A tryptophan on one helix of the stress-response A/B barrel domain-containing protein marked the site studied here. Around it, the target offered more aromatic and aliphatic side chains, along with a few charged ones. The binder was a nanobody, numbered here sequentially along its chain rather than by an antibody scheme. All structures and binding outcomes were computer predictions, not measurements.

Target sequence: MMIARWSIEAKFGHKPEVVAEMQRWLREIGSQVGWTPERVRLLNGSIGARESTIQSEVEIADLAELDAVWRKLGSLDAHAAWSRALEPHVVSGTQRWDIFRVIG

Starting nanobody: QVQLVESGGGLVQPGGSLRLSCAASGSLDFNYVLGWYRQAPGKQRELVAHIFLLGSTNYADSVKGRFTISRDNAKNTVYLQMNSLKPEDTAVYYCNEGEPGFFDPYYYDEDRVNSWGQGTQVTVSS

Predicted starting complex, target first:
Amino acid sequence: MMIARWSIEAKFGHKPEVVAEMQRWLREIGSQVGWTPERVRLLNGSIGARESTIQSEVEIADLAELDAVWRKLGSLDAHAAWSRALEPHVVSGTQRWDIFRVIG
Amino acid sequence: QVQLVESGGGLVQPGGSLRLSCAASGSLDFNYVLGWYRQAPGKQRELVAHIFLLGSTNYADSVKGRFTISRDNAKNTVYLQMNSLKPEDTAVYYCNEGEPGFFDPYYYDEDRVNSWGQGTQVTVSS
């Protein structure tokens, strides 16, 4: 089992829009790749982590699942449109994927 | 910014083979999608092949079974092995990295590519 975590920094004053777009993604796009609201945890920084930080976290079986999801997203017009809708609200260059193996 | 330089083009007979190389001046470790494109005279640039970070590939229908894309991260290089070449493969071949999308690092969009290299000429003729 592995954890796939995506992180992004919201622009000052744009956090509500980023949160709304991430929630919309789960409802409308996540189901098309098997990453439904029941599987995905959305997080916002509080103490230690910045208030501007938004994260998505999902447990995956292996890297083959991740590759298949990423390839599928690249073919979805709805995902491309979502990505363009998100762009004005986030700080350029701050997105990051971190992939972890579960050891406990 | 990673700079990509294509090489390995040339003149070859129909049925022949060539191997194109795309050397990077920076690290490819964070280049999630790398690709080869080509442009024949008087035509629009078209996708030939993509290779994704985790090793999967995608090919244009016109080259499936004849061309193979690969990457060697130790050499910061992407390759296109072209076999069974045909006159219609004659074009300038370009290497490019996909612009990462949000939440989808495998995103690519030909209309959003920021820059292209100089390319390498492949000519297939008898």
């Amino acid at each position: 089992m592995m954890i796939a975590r995506w992180s992004i920094e919201a622009k000052f004053g744009h956090k509500p829009e980023v949160v709304a777009e991430m929630q919309r993604w789960l409802r409308e796009i996540g189901s098309q790749v098997g990453w439904t609201p029941e599987r995905v945890r959305l997080l916002n920084g509080s103490i230690g982590a910045r208030e501007s930080t938004i994260q998505s976290e999902v447990e995956i079986a292996d890297l083959a699942e991740l590759d298949a999801v990423w390839r599928k997203l690249g073919s979805l017009d709805a995902h491309a449109a979502w990505s363009r809708a998100l762009e004005p609200h986030v700080v350029s260059g701050t997105q990051r994927w971190d992939i972890f193996r579960v050891i406990g | 910014q990673v700079q990509l330089v294509e090489s390995g083009g040339g003149l070859v007979q129909p049925g022949g083979s060539l191997r194109l190389s795309c050397a990077a001046s920076g690290s490819l470790d964070f280049n999630y999608v790398l690709g080869w494109y080509r442009q024949a005279p008087g035509k629009q640039r078209e996708l030939v092949a993509h290779i994704f970070l985790l090793g999967s590939t995608n090919y244009a229908d016109s080259v499936k079974g004849r061309f193979t894309i690969s990457r060697d991260n130790a050499k910061n290089t992407v390759y296109l092995q072209m076999n069974s070449l045909k006159p219609e493969d004659t074009a300038v071949y370009y290497c490019n990295e996909g612009e990462p999308g949000f939440f989808d690092p495998y995103y690519y969009d030909e209309d959003r590519v920021n820059s292209w290299g100089q390319g390498t000429q492949v000519t297939v003729s008898s």

In the starting model, which was the first baseline, that tryptophan, Trp70, met the binder's Leu54 from CDR2 and Pro105 and Tyr106 from CDR3. The CDR3 loop also set Phe102 and Phe103 among the target's hydrophobic residues.

## Mutant 1: position 105

Swapping proline 105 to valine gave a mutant predicted to bind far worse. The proline had rested against the target's Trp70 and Trp97, and with valine no reliable binding pose emerged. Proline's ring probably both fitted the tryptophans and held CDR3 in shape.

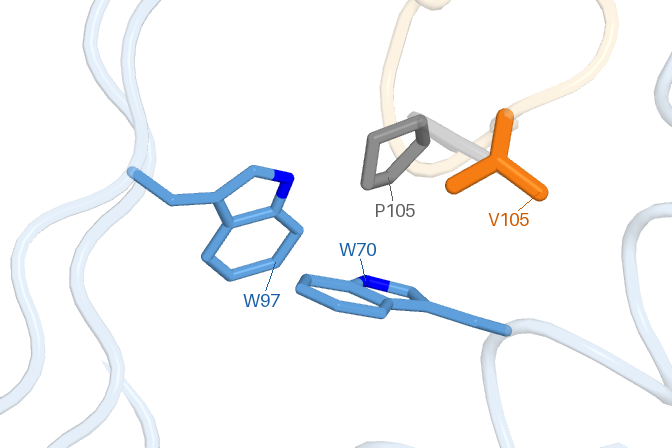
Proline 105 to valine beside target Trp70 and Trp97, with the old side chain gray, the new one orange and target residues blue. These views use one predicted model apiece and draw its polar contacts as dashes; some don't hold up in repeat predictions, and the text doesn't count them.

## Mutant 2: positions 106 and 112

Predicted binding after swapping tyrosine 106 to leucine and arginine 112 to asparagine was much weaker. Tyr106 had lain against the target's Asp67, Trp70 and Arg71, hydrogen bonding to the aspartate, while Arg112 formed a salt bridge with target Glu87. The mutant could not be placed with confidence. Leucine lacks the hydroxyl and asparagine the charge, so either loss could have mattered.

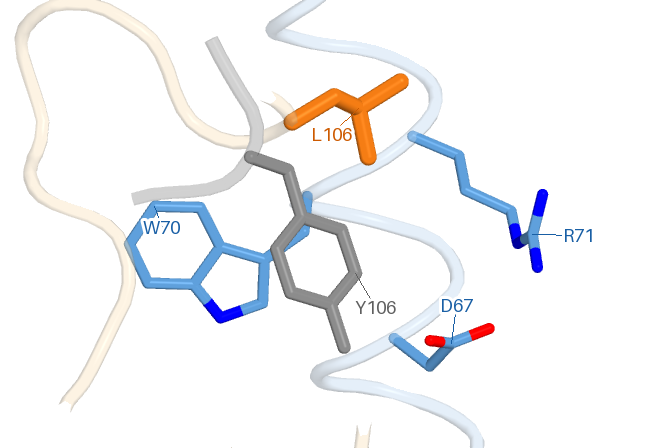
Tyrosine 106 to leucine, with target Asp67, Trp70 and Arg71.

## Mutant 3: positions 103 and 106

With phenylalanine 103 changed to leucine and tyrosine 106 to lysine, affinity was expected to fall sharply. Phe103 had occupied a target pocket whose lining included Trp6, Trp25, Trp35, Trp82 and Trp97. Removing both aromatic rings left no convincing pose, and the swaps' effects could not be separated.

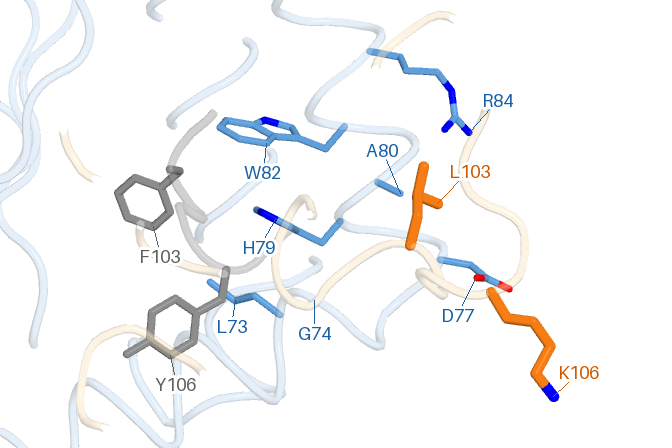
Phenylalanine 103 to leucine and tyrosine 106 to lysine, overlaid on the earlier pose, with target residues including Leu73, His79 and Trp82.

## Mutant 4: position 103

The mutant carrying only phenylalanine 103 to valine was modelled as binding far worse. Again no dependable complex emerged. A short, branched side chain probably could not fill the tryptophan-lined pocket as the phenyl ring had.

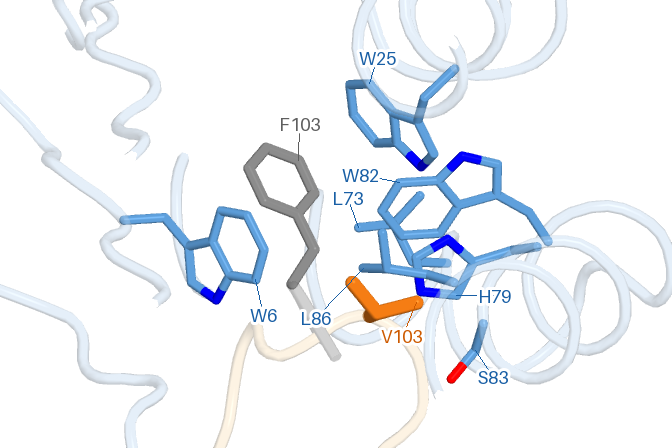
Phenylalanine 103 to valine, with target residues including Trp6, Trp25 and Trp82.

## Mutant 5: position 56

Computed binding after swapping serine 56 to arginine was much stronger, and this mutant became the baseline. The CDR2 serine had hydrogen bonded to the target's Asp67 and Arg71. Arginine lost those bonds and lay against Arg71 despite their like charges.

Elsewhere, binder Phe103 gained a backbone hydrogen bond to target Trp97 but lost contact with His79, and binder Asp104 lost its bond to target Gly74. Arginines can stack on one another, but these contacts did not clearly explain so large a gain.

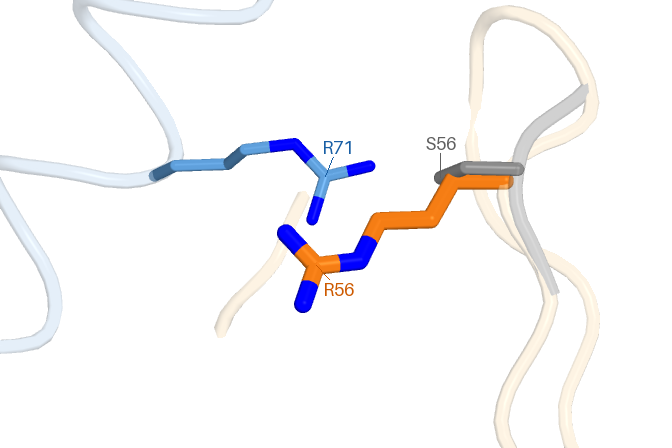
Serine 56 to arginine beside target Arg71, with the old binder overlaid on the new pose.

## Mutant 6: positions 53 and 104

On swapping leucine 53 to methionine and aspartate 104 to asparagine, predicted affinity rose, and both swaps were kept. In CDR2, Met53 retained leucine's contact with target Trp70 and also reached Trp97. Asn104 stayed against the target's Leu73 and His79 and added a hydrogen bond to the Trp70 backbone, while binder Phe103 gained contact with Leu73 and His79. A neutral amide may have suited these largely nonpolar surroundings better than a carboxylate, although this mutant isolated neither swap.

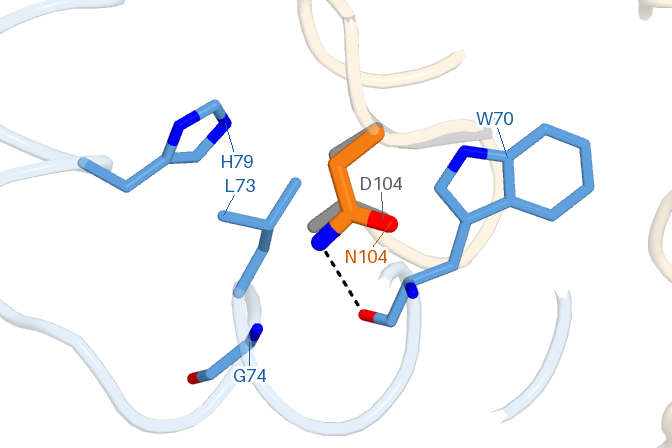
Aspartate 104 to asparagine, with target Trp70, Leu73, Gly74 and His79.

## Mutant 7: positions 34, 102 and 107

The mutant combining leucine 34 to methionine, phenylalanine 102 to leucine and tyrosine 107 to valine was predicted to bind better and became the baseline. Positions 34, in CDR1, and 107, in CDR3, had no persistent target contact before or after. Leu102 kept the target's Leu86, Glu87 and Val90 and gained Gln95, giving up Trp6, Ile8 and a backbone hydrogen bond to His79. Binder Asn104 also lost touch with target Leu73. Position 102 evidently did not need a ring, but the source of the gain was unclear.

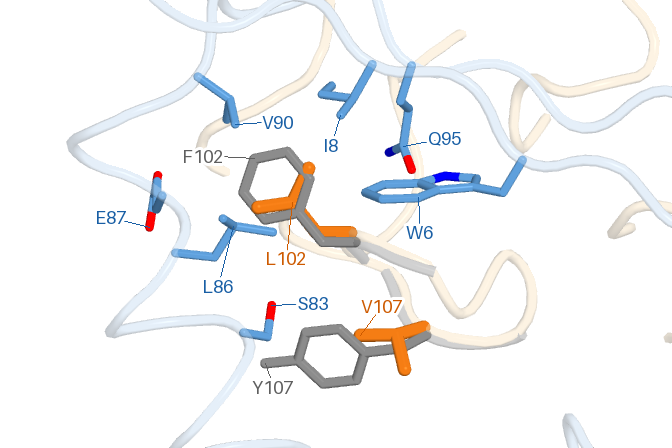
Phenylalanine 102 to leucine and tyrosine 107 to valine, with target residues including Leu86, Glu87, Val90 and Gln95.

## Mutant 8: position 102

Modelled binding after swapping leucine 102 to glutamine was far weaker. The mutant found no trustworthy pose. Glutamine is close to leucine in size, so the likely problem was a polar amide facing the target's Leu86 and Val90.

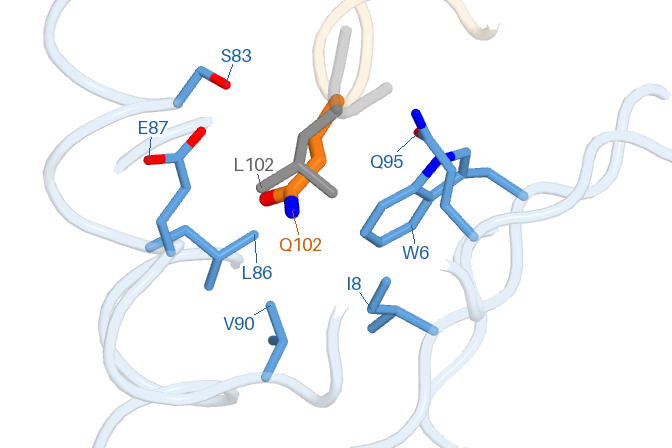
Leucine 102 to glutamine, with target residues including Leu86, Val90 and Gln95.

## Mutant 9: positions 30 and 32

With phenylalanine 30 changed to aspartate and tyrosine 32 to leucine, affinity was expected to increase, and both swaps joined the baseline. Of these CDR1 residues, only Tyr32 had grazed the target, at Gly93, and neither replacement made lasting contact. Binder Glu99 also lost a hydrogen bond to that glycine's backbone. The contacts did not account for the improvement.

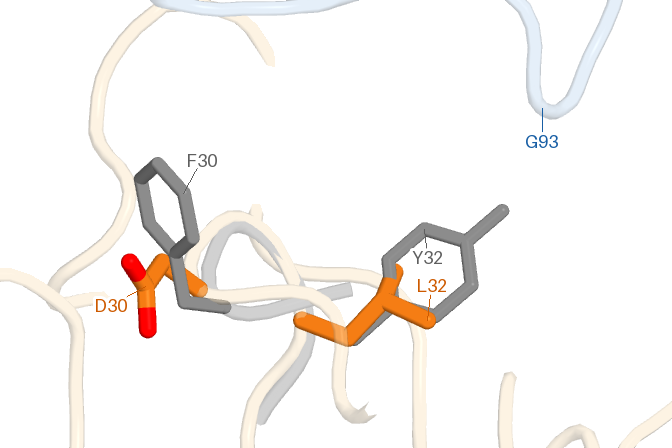
Tyrosine 32 to leucine and phenylalanine 30 to aspartate, with target Gly93.

## Mutant 10: positions 102 and 104

Swapping leucine 102 to glycine and asparagine 104 to serine gave a mutant computed to bind worse. Glycine made a backbone hydrogen bond to target Ser83 but surrendered leucine's packing. Serine only brushed the target, without asparagine's bond to Trp70. Between them, binder Phe103 shifted from the target's Trp25 and Trp35 toward Ser83, Leu86 and Glu87, suggesting that its neighbors had helped seat the ring.

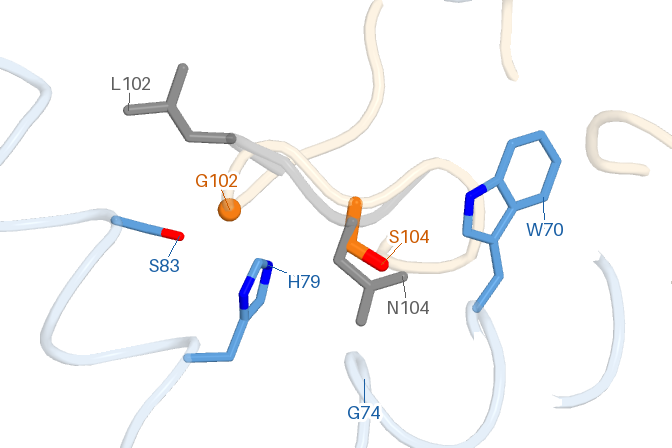
Leucine 102 to glycine and asparagine 104 to serine near target Trp70, Gly74, His79 and Ser83, with the old binder overlaid on the new pose.

## Mutant 11: positions 29 and 54

Predicted binding after swapping aspartate 29 to histidine and leucine 54 to valine was weaker. In CDR1, a salt bridge to target Arg96 gave way to a hydrogen bond and packing. Leu54 had spanned the target's Leu63, Leu66, Asp67 and Trp70, whereas valine reached only Trp70. Binder Arg112 also lost its salt bridge to target Glu87. New contacts, including a salt bridge from binder Arg56 to target Asp67, apparently did not compensate.

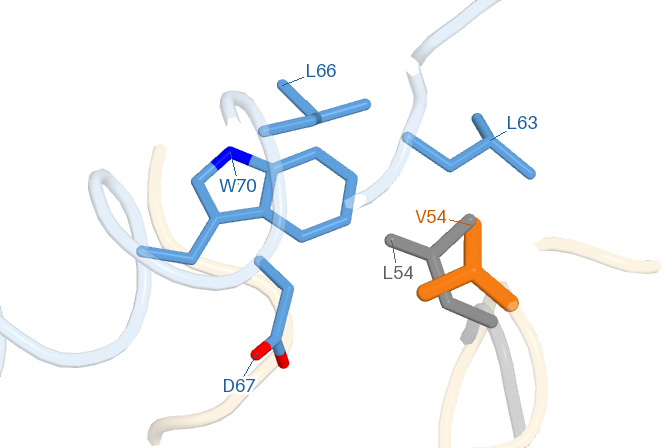
Leucine 54 to valine, with target Leu63, Leu66, Asp67 and Trp70.

## Mutant 12: positions 54 and 105

On swapping leucine 54 to tyrosine and proline 105 to glutamine, predicted affinity dropped steeply. Tyr54 made no stable target contact, perhaps being too bulky for leucine's place on the helix. Gln105 kept target Trp70 but lost Trp97, as did the backbone of binder Phe103. Either swap could have driven the decline.

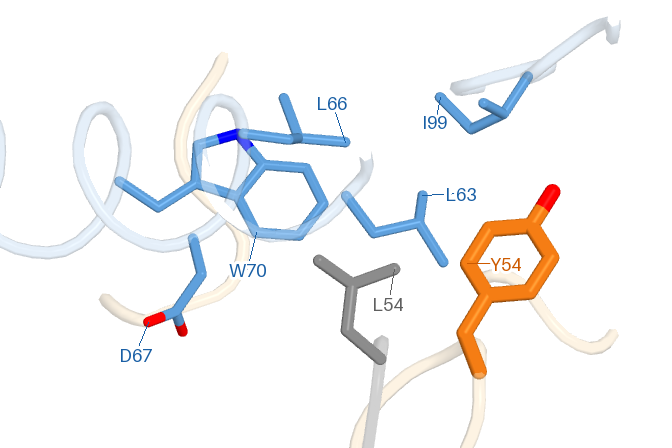
Leucine 54 to tyrosine, with target Leu63, Leu66, Asp67, Trp70 and Ile99.

## Mutant 13: positions 31, 54 and 106

The mutant with asparagine 31 to alanine, leucine 54 to valine and tyrosine 106 to valine was predicted to bind far worse. Asn31, in CDR1, had touched the target's Arg96 and Trp97 and hydrogen bonded to the latter's backbone. No credible pose remained, plausibly because side chains were shortened in all three loops at once.

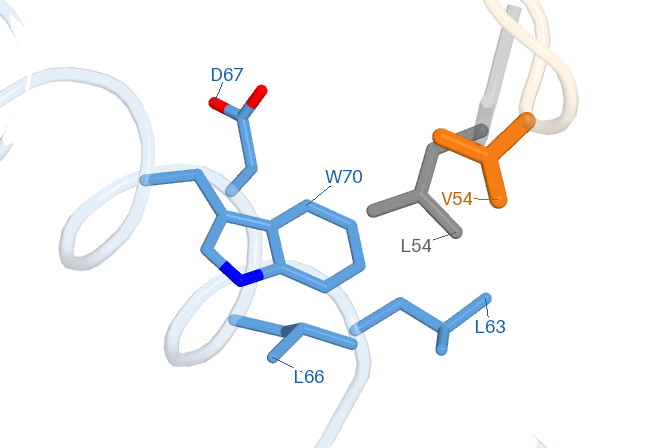
Leucine 54 to valine, overlaid on the earlier pose, with target Leu63, Leu66, Asp67 and Trp70.

## Mutant 14: positions 31, 54 and 102

Computed binding after swapping asparagine 31 to arginine, leucine 54 to valine and leucine 102 to proline was much weaker. Arg31 formed a salt bridge with target Asp98 but approached the like-charged Arg96, which lost its pairing with binder Asp29. Val54 held only the target's Leu63 and Trp70. Pro102 gained a backbone bond to target Trp6 but left Leu86, Glu87 and Val90. The binder's Pro100 and Gly101 also lost their backbone bonds to target Gln95, suggesting a distorted loop, though no single swap could be blamed.

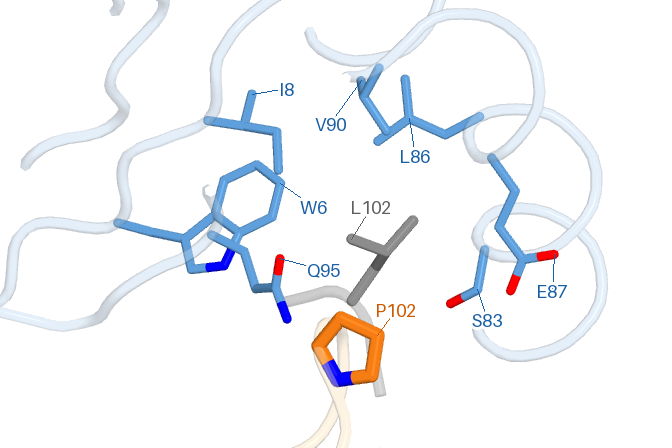
Leucine 102 to proline, with target residues including Trp6, Leu86, Val90 and Gln95.

## Mutant 15: position 53

With methionine 53 returned to leucine, affinity was expected to stay about level, and the baseline kept methionine. Leucine touched target Trp70 but not Trp97, so that extra reach seemed dispensable. This hinted that Asn104 had supplied the gain in mutant 6, although the background had since changed.

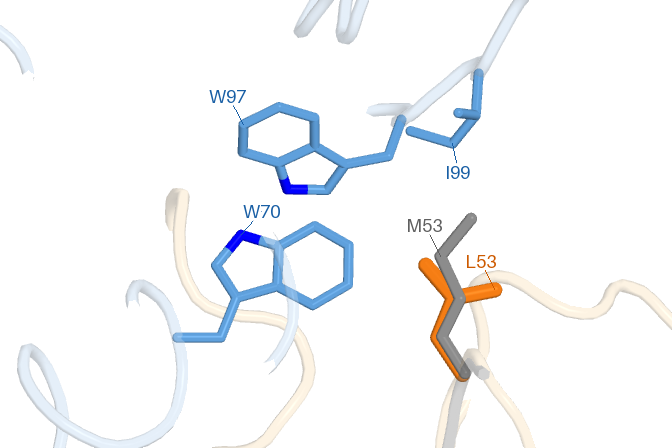
Methionine 53 to leucine, with target Trp70, Trp97 and Ile99.

## Mutant 16: position 56

The arginine 56 to lysine mutant was modelled as binding about equally well, and arginine stayed. Lysine likewise lay against target Arg71 despite the shared charge. A long, basic side chain seemed sufficient, which argued against any special role for arginine stacking.

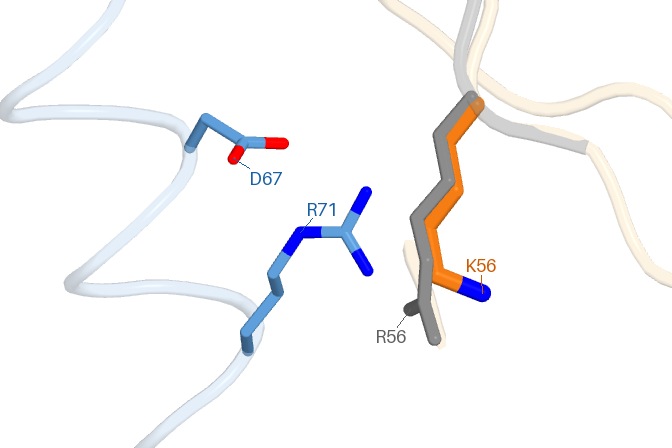
Arginine 56 to lysine, with target Asp67 and Arg71.

## Mutant 17: positions 103 and 105

Predicted binding after swapping phenylalanine 103 to asparagine and proline 105 to leucine was far weaker. Within the target's pocket, Asn103 packed against only Trp6 and Trp82, and its backbone no longer bonded to Trp97. Leu105 preserved proline's contacts, though it lacked proline's rigidity. An underfilled pocket was a likely cause, but earlier single swaps had shown both positions to be sensitive.

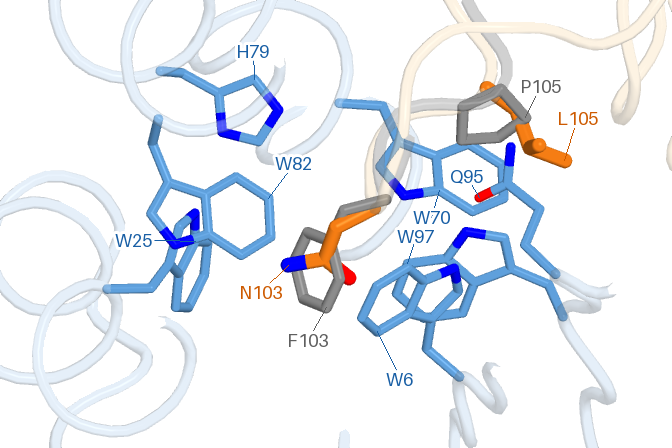
Phenylalanine 103 to asparagine and proline 105 to leucine, with target residues including Trp6, Trp70, Trp82 and Trp97.

## The resulting design

The best design was mutant 9, which had a confidently modelled interface and was predicted to bind far better than the starting nanobody. Its accumulated swaps gave it Asp30, Leu32, Met34, Met53, Arg56, Leu102, Asn104 and Val107.

Final nanobody: QVQLVESGGGLVQPGGSLRLSCAASGSLDDNLVMGWYRQAPGKQRELVAHIFMLGRTNYADSVKGRFTISRDNAKNTVYLQMNSLKPEDTAVYYCNEGEPGLFNPYVYDEDRVNSWGQGTQVTVSS

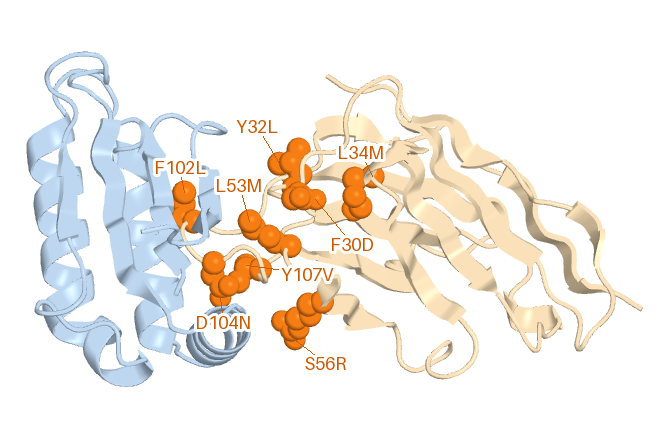
The whole final complex, with the target pale blue, the binder pale orange and side chains that differ from the start as orange spheres.

The predictions favored a binder anchored by CDR3, with phenylalanine at 103 in the target's tryptophan-lined pocket and proline at 105 against target Trp70 and Trp97. Beside these, they favored a hydrophobic residue at 102, where leucine sufficed, and probably a neutral amide at 104. In CDR2, arginine or lysine suited position 56, and methionine or leucine suited 53.

Support for the binder's Leu54 and Tyr106 along the target helix, Asp29 and Asn31 near target Arg96, and Arg112 opposite target Glu87 was less direct, because they were changed only alongside other residues. The changes to avoid, by these predictions, were shrinking residue 103, replacing Pro105 and making 102 polar, and probably also putting glycine or proline at 102, valine or tyrosine at 54, or a nonaromatic residue at 106.